Interviewer: The target is a LytTR family two-component transcriptional regulator from Flavobacteriaceae.

Target sequence: MNIYIVEDDIFHLEDIKISLEELGYFCIGSSDDPFEAQEQIGELKPDAVILDIHLKGKESGIELGNKIKTLYEIPVFFATSDNDKDVMSKAANINPAAYLTKPINKDDLQAALILAQKQEINSGKNATSEPENIFVKSGNKLIKVNLNSILFAHTDSKNYCSIVTTDHKKLSVRYSILKLSKKLQSLEFVQTHRSYIINWNKIDSLHEYDQTIEIQGHHIPIGRTFKEYIYKRLKVI

Starting minibinder: SYLTEEQQDRAAARAYIYAMNNLYEDSIDLVRYLIRKTEDPAYRAEWILMLEDVQNAYEEYLAEVIAQQ

Folding the sequences together gives this model.
């Protein structure tokens, strides 16, 4: 996987390059200038771009990120500092693949790149129908459940979850919330909290001050770890 | 030095991504690092609960793999 880096701090640039090489990726090029970067990205056609939001102390990285996504459809990862909240609001309108907090470490970089690759694979394989029904073991029974009937699921105890459906049934399953999330493996089911998974298509509202999602009168919490992903997925006009 | 709240949230999100991709040992190592580098007791307790969640999911995964042999 070939990566292009736009960074004006030589120290940060070398740290990123070392991390990429340790992960088995390759830095195919770099620049500290947005104009040069745009030209080289067009020629080199990297698989992803890591882009500093503040090139030479200005927001020129945001403009470059928009051009890269529009012209080449290449995933863009913005590098930002912890105190760039105002700039992150402007960058969110571009729908970057991820934000990387400076100093960028190897493990953050790996996680972001893995996620971007997985999303591309899923998009390329969306030609077939997903199963509309699953069978859930509850007690001694296998119960047929339509995925569209699921509102949300939550942890009851260490290895037990409750699945809440539209017909007011609660189904107890012997899965952790993480295992259930993997079994449901669909863009329609999203973990919002360490203890909750929701059906995205069933959301009625999001309450910002309470950090809760409302689904048919149920109030589901948004955990702080999951907040950024939830808000990126929203299409707010 | 200790992690900022933003660095903690990023590390936790990455640990979740690792677990969702069957990288359980990497996830566990990251959450243990997160616990060590978190000063606030309330946030540290949240990361301890996350560690338990990931370890439990790993046990479930290993049991499933063994059952398929």
């Amino acid at each position: 996987m070939n990566i292009y880096i736009v960074e004006d701090d030589i120290f940060h640039l070398e740290d990123i390059k070392i991390s990429l090489e340790e992960l088995g990726y390759f830095c195919i090029g770099s620049s500290d200038d947005p104009f040069e970067a745009q030209e080289q990205i067009g020629e080199l056609k990297p698989d992803a771009v890591i882009l500093d939001i503040h090139l030479k102390g200005k927001e020129s990285g945001i403009e470059l990120g928009n051009k890269i996504k529009t012209l080449y459809e290449i995933p863009v990862f913005f590098a930002t500092s912890d105190n760039d909240k105002d700039v992150m609001s402007k960058a969110a309108n571009i729908n970057p693949a991820a934000y990387l907090t400076k100093p960028i470490n190897k493990d953050d970089l790996q996680a972001a790149l893995i996620l971007a690759q997985k999303q591309e694979i899923n998009s390329g394989k969306n030609a077939t129908s997903e199963p509309e029904n699953i069978f859930v073991k509850s007690g001694n029974k296998l119960i047929k459940v339509n995925l569209n009937s699921i509102l949300f699921a939550h942890t009851d105890s260490k290895n037990y979850c409750s699945i809440v459906t539209t017909d007011h049934k609660k189904l107890s399953v012997r899965y952790s919330i993480l295992k259930l999330s993997k079994k449901l493996q669909s863009l329609e089911f999203v973990q919002t909290h360490r203890s909750y998974i929701i059906n995205w298509n069933k959301i009625d509202s999001l309450h910002e001050y309470d950090q809760t999602i409302e689904i048919q009168g149920h109030h589901i919490p948004i955990g702080r770890t999951f907040k950024e992903y939830i808000y990126k997925r929203l299409k707010v006009i | 030095s200790y992690l900022t709240e933003e660095q903690q949230d990023r590390a936790a999100a990455r640990a979740y991504i690792y677990a969702m991709n069957n990288l359980y040992e990497d996830s566990i190592d990251l959450v243990r690092y997160l616990i060590r580098k978190t000063e606030d007791p309330a946030y540290r307790a949240e990361w301890i609960l996350m560690l338990e969640d990931v370890q439990n999911a790993y046990e479930e995964y290993l049991a499933e793999v063994i059952a398929q042999q």

Designer: Every structure and binding effect here is a computed prediction, not a measurement.

Interviewer: The first design makes the binder edits Y24->W and E60->T. Y24, in helix 2, hydrogen-bonds to target K182, while E60, in helix 3, hydrogen-bonds to target S176 and lies against K179. Is affinity better than at the start?

Designer: No, predicted affinity is poorer, so the start remains the baseline. No reliable pose emerges, but threonine may be too short to reach S176. Either edit could be responsible.

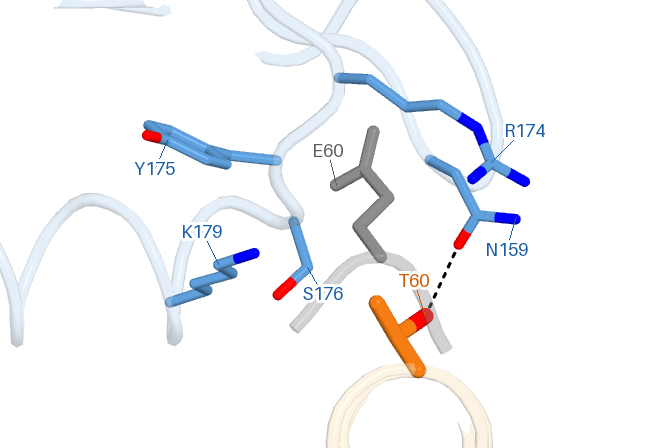
E60->T, with the old side chain gray, the new one orange, and target residues including S176 and K179 blue. Here and below, any dashes link polar atoms that lie close in one sampled model; the discussion ignores those that don't recur across predictions.

Interviewer: A19->Y enlarges a helix 1 residue that grazes target K182. Does this variant lose affinity?

Designer: Yes, it loses predicted affinity. Its placement is uncertain, so crowding by the ring is only a guess.

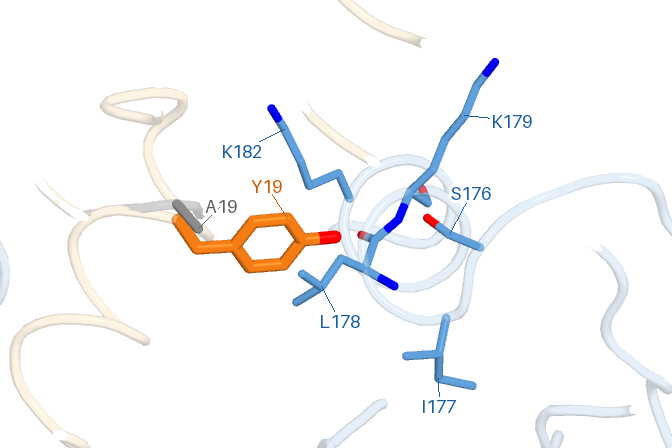
A19->Y, overlaid on the baseline pose near target L178, K179 and K182.

Interviewer: Loop residue N22 hydrogen-bonds to target K182, and Y43 in helix 3 hydrogen-bonds to and rests against target R224. Do N22->D and Y43->D bring stronger binding?

Designer: Yes, far stronger binding is predicted, and this becomes the baseline. D22 forms a salt bridge with K182, and D43 with R224. That arginine also gains contact with binder E46 but loses its hydrogen bond to binder Q8. Matching positive charges with acids probably helps, though neither edit can be credited alone.

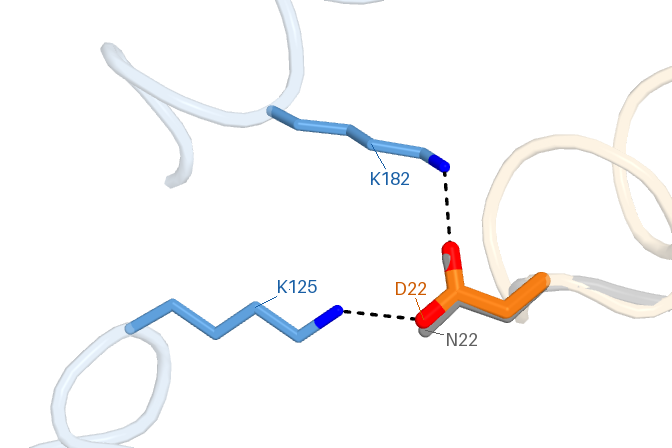
N22->D, overlaid in the new pose with target K125 and K182.

Interviewer: Y18 in helix 1 has no consistent target contact. How does the Y18->R variant bind compared with the baseline?

Designer: Much more weakly, by prediction, and with no dependable pose. The contacts don't explain this, and Y18 stays.

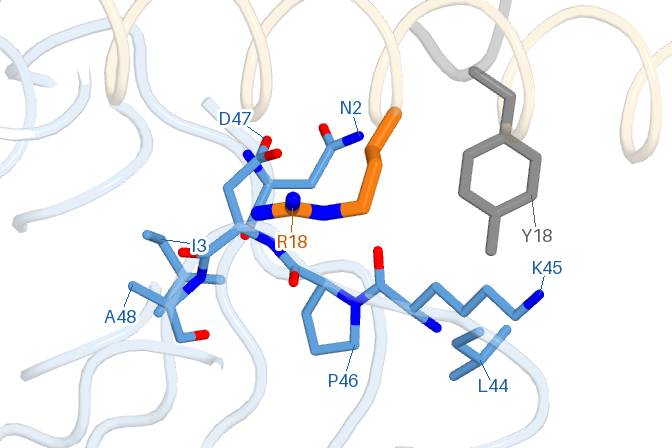
Y18->R, overlaid on the baseline pose near target K45 and D47.

Interviewer: R14 in helix 1 also lacks a steady partner, while E60 holds target S176. Do R14->W and E60->W give better affinity?

Designer: No, modelled affinity is far poorer. W60 trades S176 for target N159 and R174, keeping K179. W14 meets target D108, A111 and A112, and nearby binder residues add contacts. These may not repay the lost S176 hydrogen bonds, though W14 could also do harm.

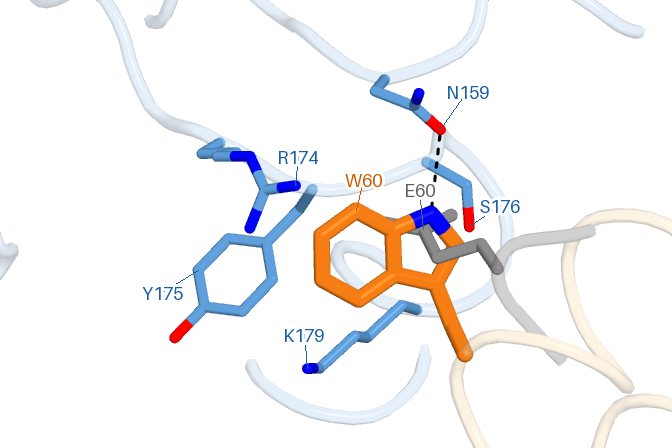
E60->W with target N159, R174, S176 and K179.

Interviewer: D9 in helix 1 forms a salt bridge with target R224, as D22 does with K182. Does a design with D9->W and D22->Y lose affinity?

Designer: Yes, a large loss is predicted, with no settled pose. Removing two charge pairs at once is the likely cause.

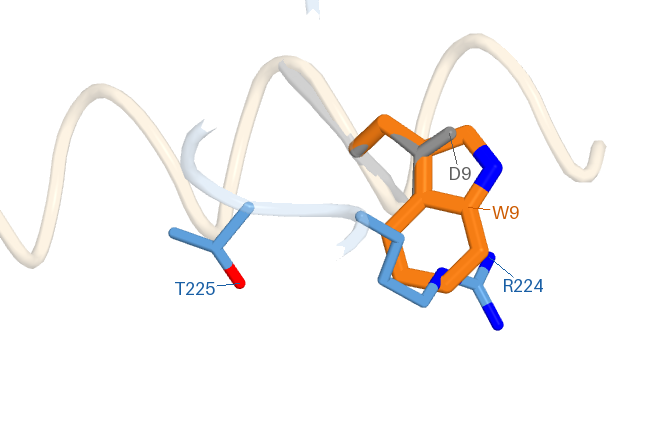
D9->W, overlaid on the baseline pose beside target R224 and T225.

Interviewer: E5 in helix 1 only brushes target R224, the salt-bridge partner of D43. Do E5->V and D43->E strengthen binding?

Designer: No, computed binding weakens. The binder shifts, V5 and E43 both merely skim R224, and the backbone of binder A19 loses a hydrogen bond to target K182. Glutamate's extra length may misplace the charge, although the valine could contribute.

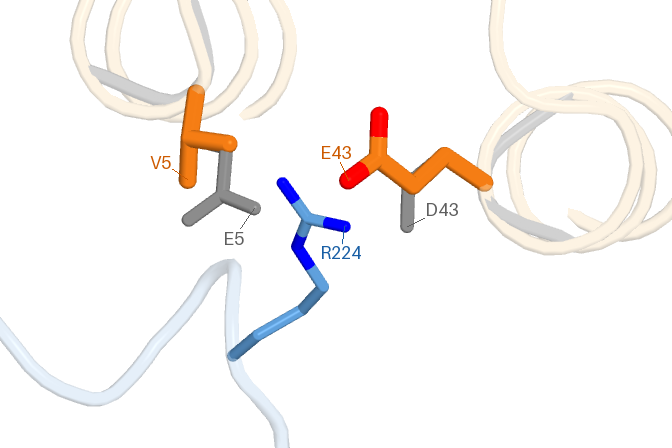
D43->E and E5->V, overlaid in the new pose with target R224.

Interviewer: Y18->I changes a residue without steady contacts, and E60->D shortens the acid bonded to target S176. How does this design compare?

Designer: It is expected to bind far more weakly than the baseline, and cannot be placed reliably. Aspartate may fall short of S176, but losing Y18 could matter too.

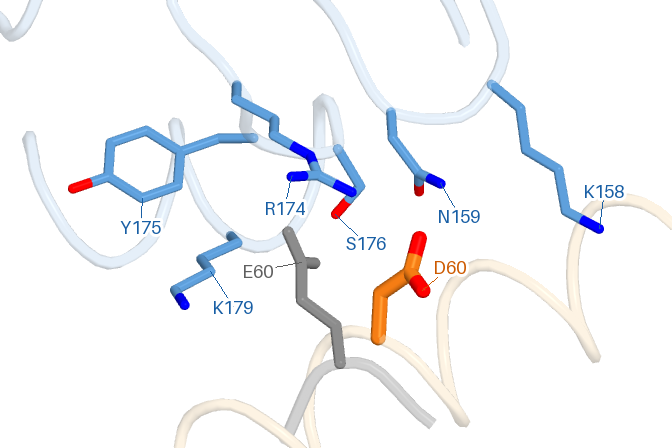
E60->D, overlaid on the baseline pose near target S176 and K179.

Interviewer: In helix 1, Q8 now just grazes target R224, and R14 has no regular partner. Do Q8->Y and R14->W improve affinity?

Designer: No, predicted affinity is much poorer. Y8 lies against R224, and W14 meets target Q38 and E39. The binder moves, gaining salt bridges through E5 and R10 but losing two hydrogen bonds to target K182. Both designs containing W14 fare badly, perhaps because it favors competing contacts, but it never appears alone.

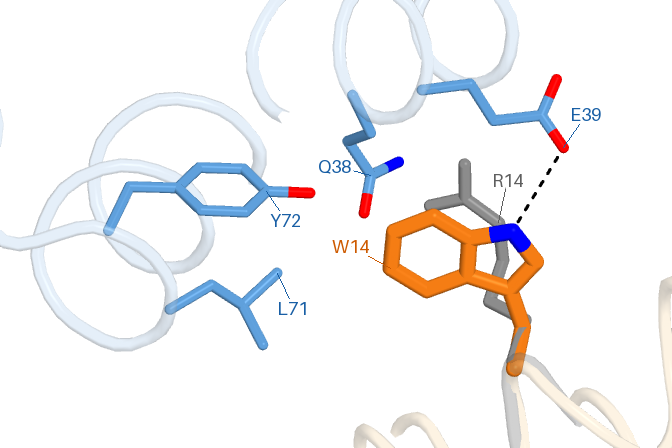
R14->W, overlaid in the new pose with target Q38 and E39.

Interviewer: Y24 hydrogen-bonds to target K182, and E64 in helix 3 pairs with target K179 and K183. Do Y24->F and E64->D cost affinity?

Designer: No, the design gains predicted affinity, and both edits join the baseline. F24 hardly reaches K182, and D64 keeps only the K179 salt bridge. These reduced contacts don't explain the gain.

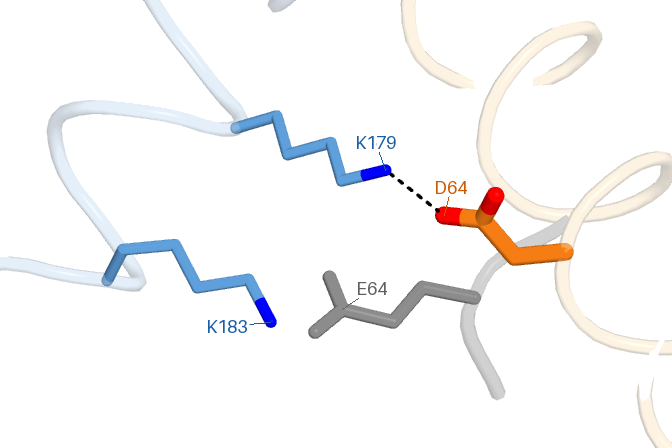
E64->D with target K179 and K183.

Interviewer: E60->L, on its own, replaces the acid that hydrogen-bonds to the backbone and side chain of target S176. Does stronger binding result?

Designer: No, modelled binding weakens greatly. Leucine touches target N159, R174 and S176, but its side chain cannot hydrogen-bond. The pose changes, and binder Y16 loses target Q191. This suggests that glutamate's polar grip positions the wider interface.

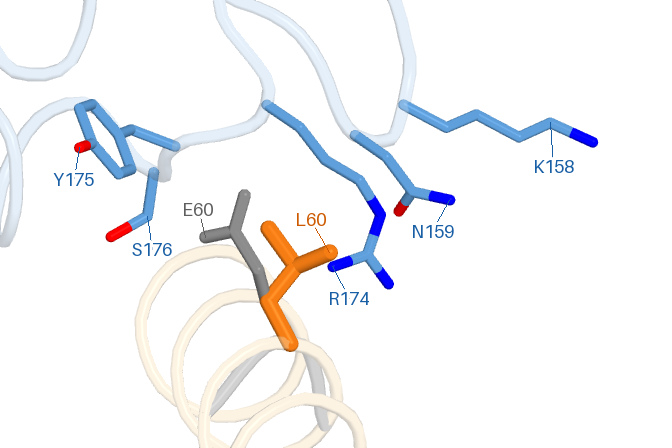
E60->L, overlaid in the new pose with target N159, R174 and S176.

Interviewer: M20 in helix 1 rests against target L178, S181 and K182. How does the M20->I variant bind?

Designer: About as the baseline does, by prediction, so M20 stays. Isoleucine only brushes those residues, while binder D22 gains packing against K182, possibly compensating.

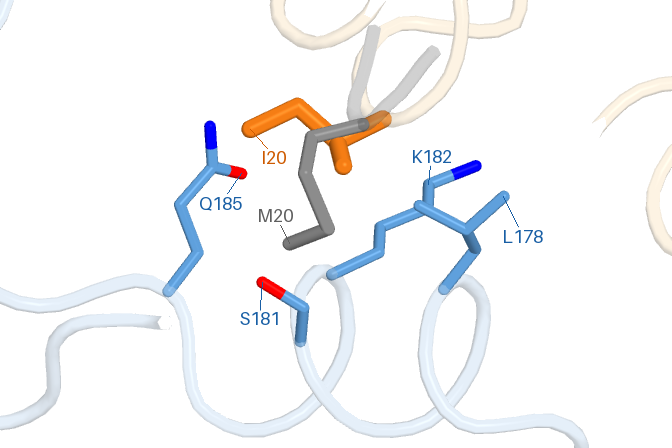
M20->I with target L178, S181, K182 and Q185.

Interviewer: A13 in helix 1 makes glancing contact with target T225. Does A13->V give better affinity?

Designer: No, computed affinity is about equal, and the baseline stands. Valine sits more fully against T225, but binder E46 loses a salt bridge to target R224. The two effects may cancel.

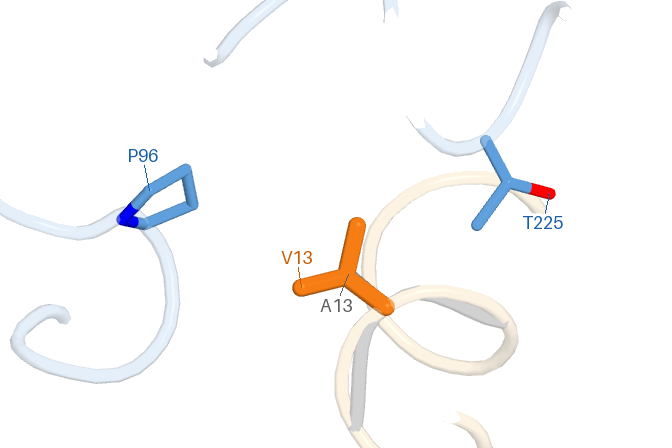
A13->V, overlaid in the new pose with target P96 and T225.

Interviewer: A13->W puts a much larger side chain at that spot beside target T225. Is affinity lost?

Designer: No, predicted affinity rises greatly, making this the baseline. The binder shifts and W13 settles against target F226 and Y229, although E46 again loses its salt bridge. The broad indole ring probably covers an aromatic patch that alanine and valine cannot reach.

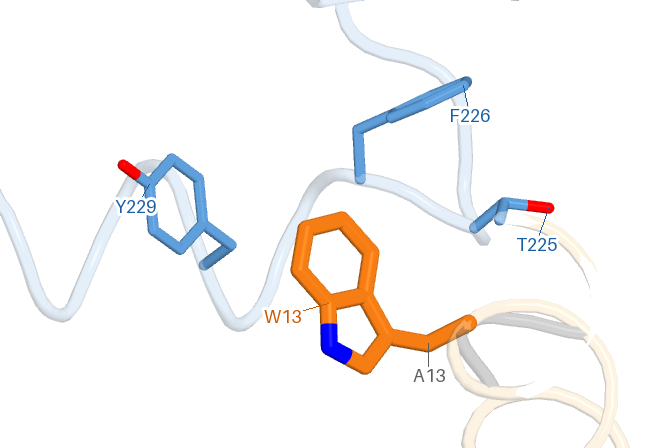
A13->W, overlaid in the new pose with target T225, F226 and Y229.

Interviewer: Loop residue L23 has no lasting target contact. Does L23->I bring stronger binding?

Designer: No, predicted binding roughly matches the baseline, so L23 stays. I23 meets target I114 and binder M20 gains contact with target L178, apparently to little effect.

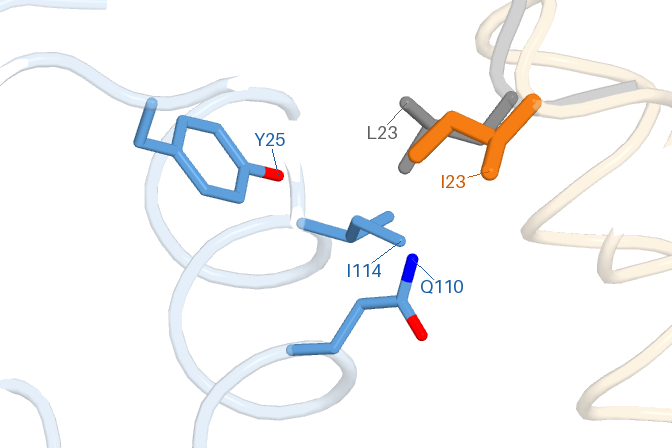
L23->I with target Y25, Q110 and I114.

Interviewer: Which design is best overall?

Designer: The one carrying A13->W, N22->D, Y24->F, Y43->D and E64->D. It is predicted to bind far better than the start, with a confidently modelled interface.

Its sequence: SYLTEEQQDRAAWRAYIYAMNDLFEDSIDLVRYLIRKTEDPADRAEWILMLEDVQNAYEEYLADVIAQQ

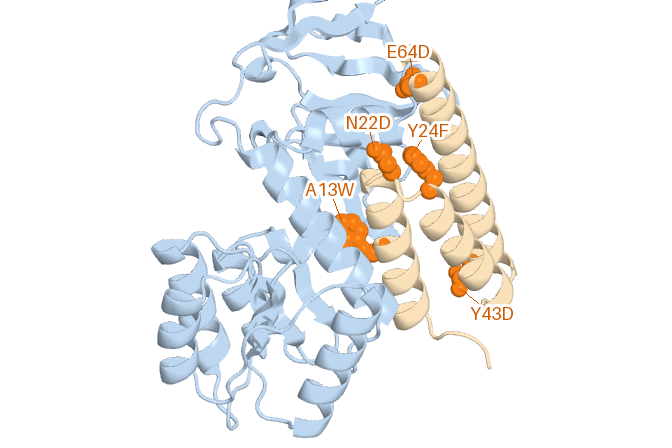
The final complex, with the target pale blue, the binder pale orange, and side chains that differ from the start as orange spheres.

Interviewer: What does this target want from a binder?

Designer: The predictions favor acids facing its basic residues: binder D9 and D43 at target R224, D22 at K182, D53 at R194, and D64 at K179. They also favor glutamate at binder position 60, hydrogen-bonded to target S176. Every design replacing it fares worse.

On helix 1, they favor large side chains for packing: W13 against target F226 and Y229, and Y16 against L178 and F226 with a hydrogen bond to Q191. Position 20 accepts methionine or isoleucine. On helix 3, W47 lies against target R224 and N56 hydrogen-bonds to K158 and N159, though these two, like Y16 and D53, are never varied.

The predictions argue against removing the paired acids, putting tyrosine at 19 or replacing Y18, and less directly against glutamate at 43 or tryptophan at 14. Extra contacts elsewhere seem a poor trade for the polar bonds to target S176, K182 and R224.